Antibody substitutions against a NIPSNAP domain-containing protein

A lysine on a helix, within reach of both antibody chains, marks the site on this target, a NIPSNAP domain-containing protein from Actinomycetes.

Target sequence: MIYELREYVAHDHTTDRVHDRFQKATIPLFERHGLELMGFWVDAGDPRRIVYLLRFEDEQAQRRAWEGFQKDPEWKDAKQTSETDGPIVAEMSSRNLLEVPYWPSSDTGGTR

Starting antibody Fv: VH: EVKLLESGGGLVQPGGSQKLSCAASGFTFKDYYMSWVRQAPGKGLEWIGEIDPKHSRTNYTPSLKDKFIISRDNAKNTLYLQMSKVRSEDTALYYCARMFGSSFDYWGQGTTLTVSS VL: DIVMTQAAFSNPVTLGTSASISCRSSKSLVNEFLFDDLYWYLQKPGQSPQLLIYQASFRASGVPDRFSSSGSGTDFTLRISRVEAEDVGVYYCAQGVELPYTFGGGTKLEIK

Here is the predicted structure of the unmutated complex.
Amino acid sequence: MIYELREYVAHDHTTDRVHDRFQKATIPLFERHGLELMGFWVDAGDPRRIVYLLRFEDEQAQRRAWEGFQKDPEWKDAKQTSETDGPIVAEMSSRNLLEVPYWPSSDTGGTR
Amino acid sequence: EVKLLESGGGLVQPGGSQKLSCAASGFTFKDYYMSWVRQAPGKGLEWIGEIDPKHSRTNYTPSLKDKFIISRDNAKNTLYLQMSKVRSEDTALYYCARMFGSSFDYWGQGTTLTVSS
Amino acid sequence: DIVMTQAAFSNPVTLGTSASISCRSSKSLVNEFLFDDLYWYLQKPGQSPQLLIYQASFRASGVPDRFSSSGSGTDFTLRISRVEAEDVGVYYCAQGVELPYTFGGGTKLEIK
Repeated sequence: MIYELREYVAHDHTTDRVHDRFQKATIPLFERHGLELMGFWVDAGDPRRIVYLLRFEDEQAQRRAWEGFQKDPEWKDAKQTSETDGPIVAEMSSRNLLEVPYWPSSDTGGTR
Repeated sequence: EVKLLESGGGLVQPGGSQKLSCAASGFTFKDYYMSWVRQAPGKGLEWIGEIDPKHSRTNYTPSLKDKFIISRDNAKNTLYLQMSKVRSEDTALYYCARMFGSSFDYWGQGTTLTVSS
Repeated sequence: DIVMTQAAFSNPVTLGTSASISCRSSKSLVNEFLFDDLYWYLQKPGQSPQLLIYQASFRASGVPDRFSSSGSGTDFTLRISRVEAEDVGVYYCAQGVELPYTFGGGTKLEIK
């Protein structure tokens, strides 16, 4: 398993459009293309910042999922429609994460 | 096998009009964005524009907007380029291309438009 | 418009040796998913262009692994590790990060 932690910061005036695009297009397209969404949050101290976590079987699956998503004509249309007045995401970051062998430690007693 | 076959080129006088066609086979044409790209003699490649699968959105290189109209007929698996008010600078080999995201993964052989005085 | 810059000619190469082709963009090609929307095409003599590399790192189907791409942001390099006679032609870089899509001027690979 590999996890990908992503963060987006909207422009001052585009936060609602970022959420609307995620809700109507991005999340359904993630499901179609195998980007398994493990969590989706807003930063408690910055309402323009969203954070989400993806899970993949391995790096190969991660590559195929992003490729399929990005080539989907429905994504291309959703991006163009939401960004008629310019980009709606100001900053973004991503990093891959691996599980540690000692967490969750309840797996050694794992019947709860 | 993916095949794209352009036709409709030839000799056109300045100020004239021409319509190019691209016959597609070997893939589900109605599911793909398509583009036209041209290459003037001895020059590089210039993207003309694109059209979405459902013929609801077109985008063009800004200097070619209003001169060139891209359309498609999904029942006939055919992409079109309507050109109007052509000039000598429009002399080029015109390629039909299938889009893969924002790349062009299959190209036809091209059809030549020659604009003479 | 994003300007893509290439030298018109590579240094002539001996068959079986390595060649490098450079491409520079006037603006970062990093998309909102943190991929570089940089593409490499080969136009062999008398032929249509063919896609070699998409998103600066992925080989298109059927492209030999002796072709690779490196770089990010604004500076990119296509590397050919064992040049063959069939590699002769003009190599174009292109960007897909914003409209209008634009190509470099092409770099001619020559065999000495």

All structures and binding outcomes here are computational estimates, and none has been measured. Numbering is sequential along each chain and follows no antibody scheme. Binder residues are marked heavy or light, and unmarked residues belong to the target. Each round is built on and compared with the template, the best design so far.

Problem 1. Does the variant with heavy Y33K and light E32K weaken or strengthen association with the target?

Solution. It greatly weakens predicted association. In the template, heavy Y33 in CDR-H1 rests against P73 and K76, while light E32 in CDR-L1 forms salt bridges with R21 and K79. The variant cannot be placed reliably on the target. Charge repulsion is plausible for either new lysine, but this round cannot separate their effects. Both are discarded.

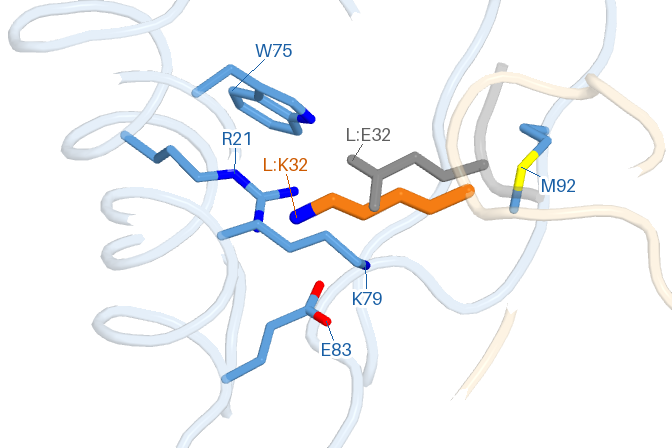
Light E32K, overlaid on the earlier pose, with the old side chain gray, the new one orange, and target R21, W75, K79, E83 and M92 blue. The close-ups each come from a single predicted structure, whose polar contacts are dashed; a bond that most other predictions lack is treated as absent in the text.

Problem 2. Does heavy Y33V strengthen the binder's hold on the target?

Solution. No, predicted binding stays roughly where it was. Valine gives up the tyrosine's packing and only grazes K71 as the binder shifts. Heavy E50 leaves K76 and Q80 to pair with K71, and new packing appears elsewhere, which may offset the losses. The template keeps tyrosine.

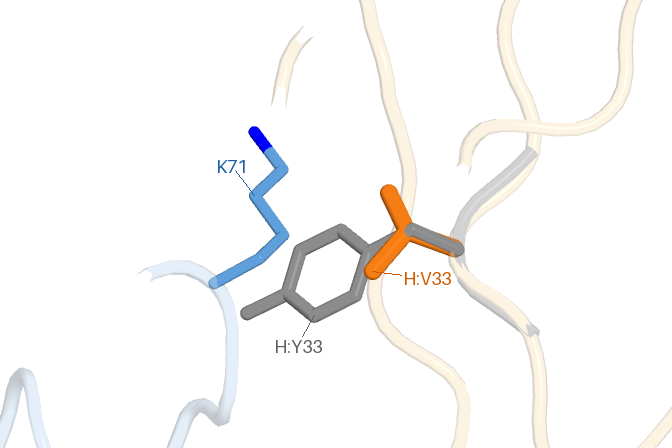
Heavy Y33V near target K71, with the old binder overlaid on the new pose.

Problem 3. Weaker or stronger: the binder with heavy P53R?

Solution. Stronger, by prediction. This CDR-H2 proline hardly reaches P73, whereas arginine lies against it and forms a salt bridge with D77, taking over from heavy R57. Heavy Y33 also gains packing and hydrogen bonds with D77. A long, positive side chain seems to suit this acidic spot, and heavy P53R joins the template.

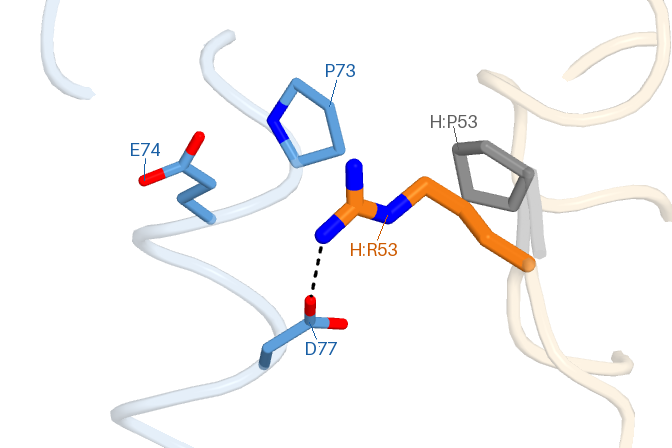
Heavy P53R with target P73, E74 and D77.

Problem 4. Does the heavy F100D variant weaken or strengthen association?

Solution. It strengthens modelled association. Phenylalanine in CDR-H3 only packs against K71, while aspartate keeps that contact and adds a salt bridge. The backbone of heavy G101 also gains a hydrogen bond to K76. Matching the lysine's charge appears more useful than covering it with a ring. The substitution is kept.

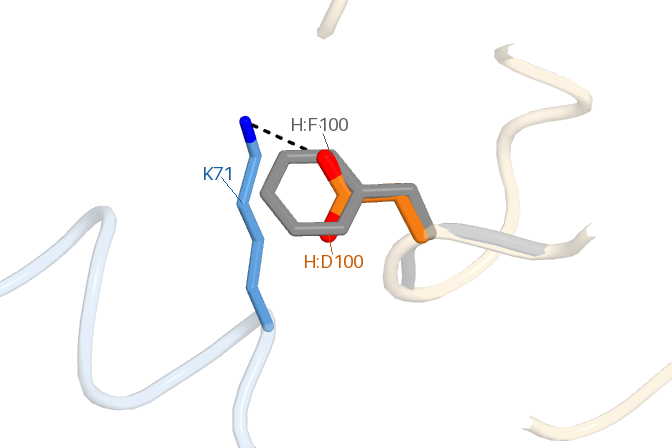
Heavy F100D with target K71.

Problem 5. Does heavy D52Y tighten the binder's hold?

Solution. No, predicted binding gets weaker. The CDR-H2 aspartate sits near the like charge of D77, and tyrosine removes that pairing and leans on Q80. However, heavy Y33 loses its packing with P73, as does heavy R57 with Q80, suggesting that the ring crowds its neighbours. Aspartate stays.

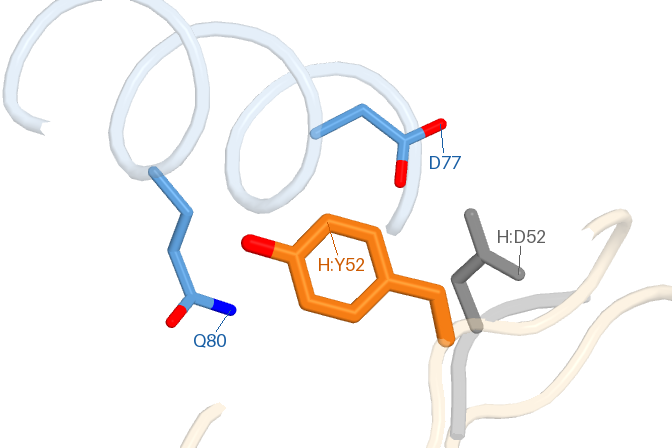
Heavy D52Y with target D77 and Q80.

Problem 6. Weaker or stronger: the binder with heavy R53H?

Solution. Weaker, as computed. Histidine still touches P73 but, being shorter and mostly neutral, makes no salt bridge with D77. Heavy R57 resumes that pairing, while heavy Y33 loses its hold on D77. This largely reverses round 3 and suggests that it matters which position supplies the charge. Arginine stays.

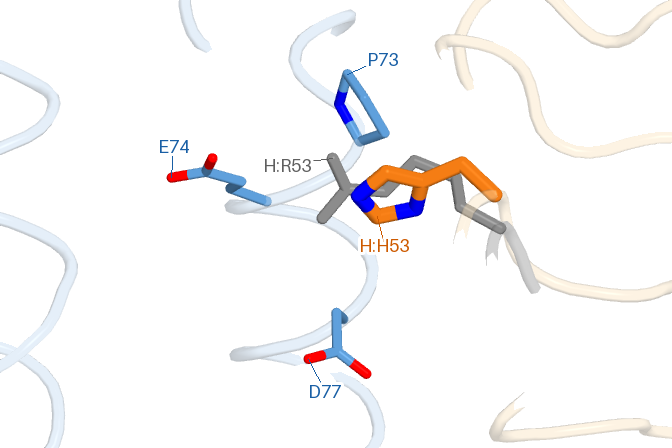
Heavy R53H with target P73, E74 and D77.

Problem 7. Does the heavy Y33L variant weaken or strengthen association?

Solution. It sharply weakens predicted association. Leucine still meets P73 and K76 but loses the tyrosine's packing and hydrogen bond with D77, and the heavy G101 bond to K76 disappears. Valine may have been tolerated because that binder shifted and its template had no such D77 contact to lose. Tyrosine stays.

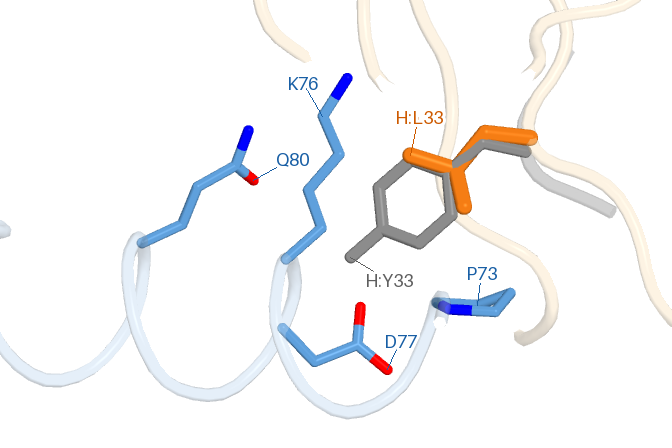
Heavy Y33L with target P73, K76, D77 and Q80.

Problem 8. Does heavy Y33W strengthen the binder's hold?

Solution. No, modelled binding gets weaker. Tryptophan keeps the K76 contact and a hydrogen bond to D77, perhaps explaining why it costs less than leucine. Yet its packing moves from P73 and D77 to Q80, and the heavy G101 bond is again lost. Tyrosine seems the better fit and remains.

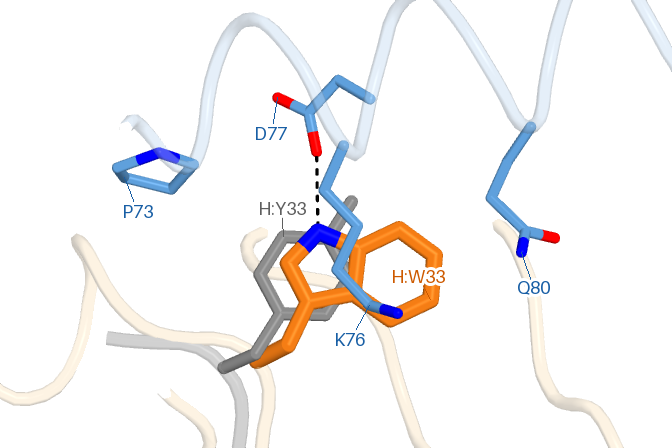
Heavy Y33W with target P73, K76, D77 and Q80.

Problem 9. Weaker or stronger: the binder with light E32K alone?

Solution. Far weaker, by prediction. Lysine retains the backbone hydrogen bond to R6 and reaches the backbone of V89, but the salt bridges with R21 and K79 vanish, as does the bond from light F33 to R6. This pocket apparently prefers an acid despite nearby E83. The substitution could account for round 1, though that does not clear heavy Y33K. Glutamate stays.

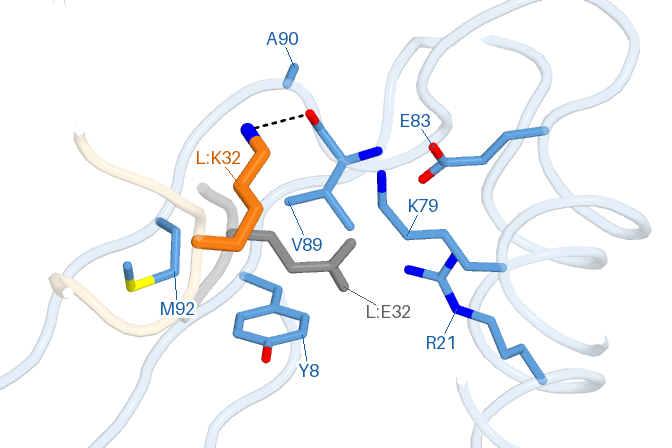
Light E32K with target R21, K79, E83, V89 and M92.

Problem 10. Does the light Y54H variant weaken or strengthen association?

Solution. It is predicted to do neither. Like the framework tyrosine, histidine lies against E67 and K71 and hydrogen-bonds to E67, so the rings seem interchangeable. The template is unchanged.

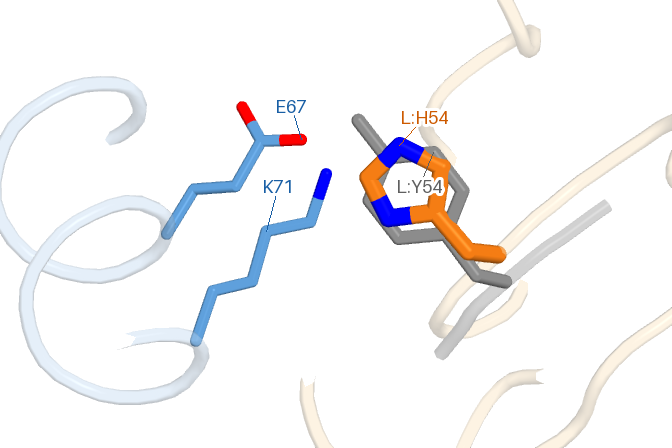
Light Y54H with target E67 and K71.

Problem 11. Does heavy N59H tighten the binder's hold?

Solution. No, computed binding stays about level. This CDR-H2 position trades its hydrogen bond to Q80 for packing, while heavy Y33 picks up both kinds of contact with Q80. The changes may balance out, and asparagine stays.

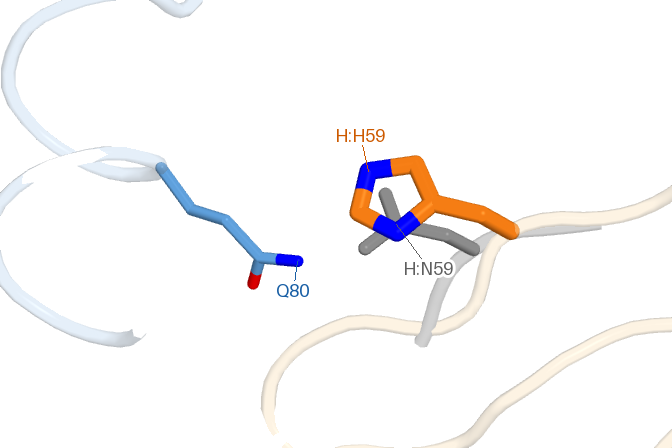
Heavy N59H with target Q80.

Problem 12. Weaker or stronger: the binder with light N31D?

Solution. Weaker, in the model. Both side chains hydrogen-bond to Q70 from CDR-L1, and light E32 even gains contact with M92, so the contacts do not explain the decline. Asparagine stays.

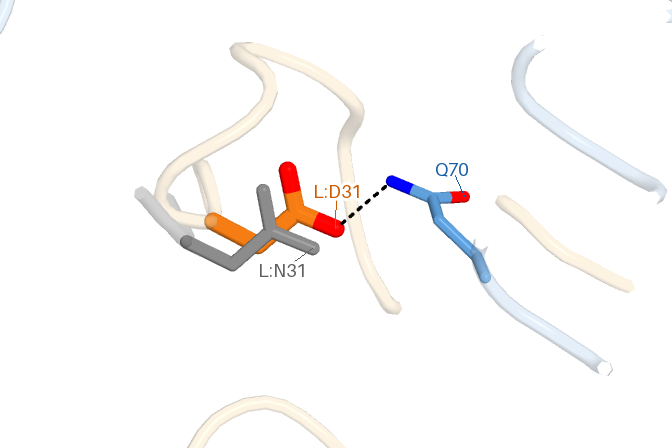
Light N31D with target Q70.

Problem 13. Does the light Y54F variant weaken or strengthen association?

Solution. Neither, by prediction. Phenylalanine loses the hydrogen bond to E67 but still rests on E67 and K71. Together with the histidine result, this suggests that a ring suffices here. The template keeps tyrosine.

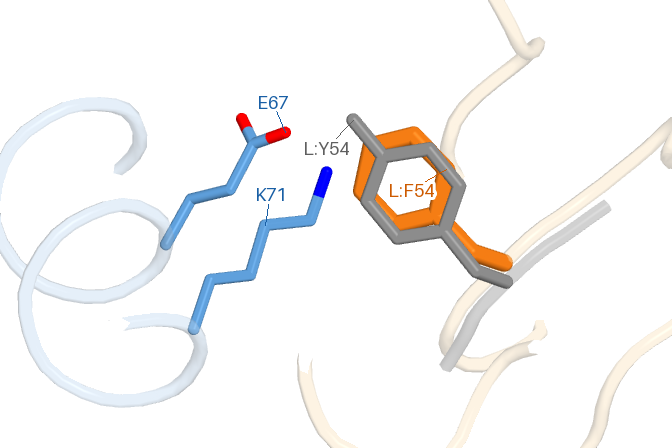
Light Y54F with target E67 and K71.

Problem 14. Do heavy M99E and light V97L together strengthen the binder's hold?

Solution. Yes, they strengthen predicted binding. In CDR-H3, methionine only brushes K76, whereas glutamate forms a salt bridge with it, although the heavy G101 bond is lost. Neither valine nor leucine at light 97 in CDR-L3 makes lasting contact with the target. The salt bridge is a plausible contributor, but neither substitution is tested alone, so the gain belongs to the pair. Both are kept.

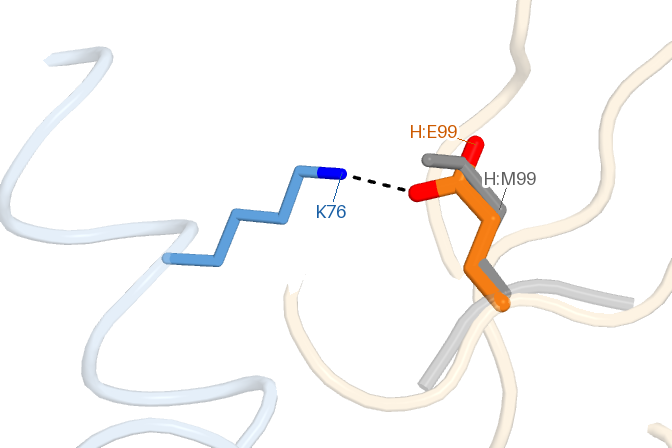
Heavy M99E with target K76.

The best design carries heavy P53R, heavy M99E, heavy F100D and light V97L. It is predicted to bind far better than the starting antibody, with a confidently modelled interface.

Final sequence: VH: EVKLLESGGGLVQPGGSQKLSCAASGFTFKDYYMSWVRQAPGKGLEWIGEIDRKHSRTNYTPSLKDKFIISRDNAKNTLYLQMSKVRSEDTALYYCAREDGSSFDYWGQGTTLTVSS VL: DIVMTQAAFSNPVTLGTSASISCRSSKSLVNEFLFDDLYWYLQKPGQSPQLLIYQASFRASGVPDRFSSSGSGTDFTLRISRVEAEDVGVYYCAQGLELPYTFGGGTKLEIK

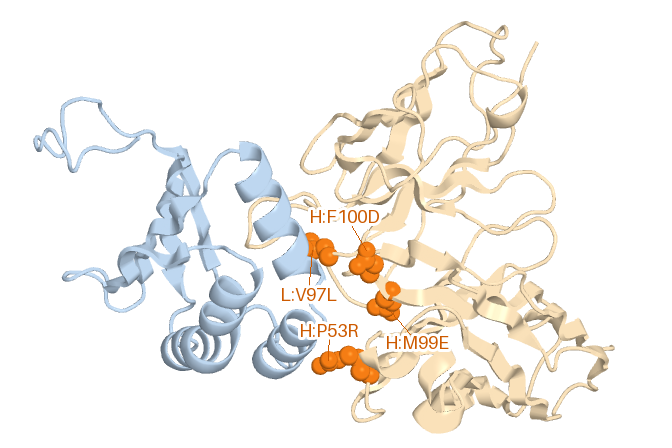
The final complex, with the target pale blue, the binder pale orange, and side chains that differ from the start as orange spheres.

The predictions favor a binder that matches this target's charges: an acid at light 32 for R21 and K79, arginine at heavy 53 for D77, and aspartate at heavy 100 for K71. In the best design, heavy E50, heavy E99 and light Y101 also converge on K76. At heavy 33, the predictions prefer tyrosine, which lies along P73, K76 and D77 and hydrogen-bonds to D77. At light 31, beside Q70, they prefer a neutral amide. Light F33, L34 and F35 supply hydrophobic packing around W66, F69, W75 and M92, though no round varies them.

Light 54 tolerates other rings, and heavy 59 accepts histidine. The predictions argue against lysine at light 32, aspartate at light 31, tyrosine at heavy 52, histidine at heavy 53, and leucine or tryptophan at heavy 33.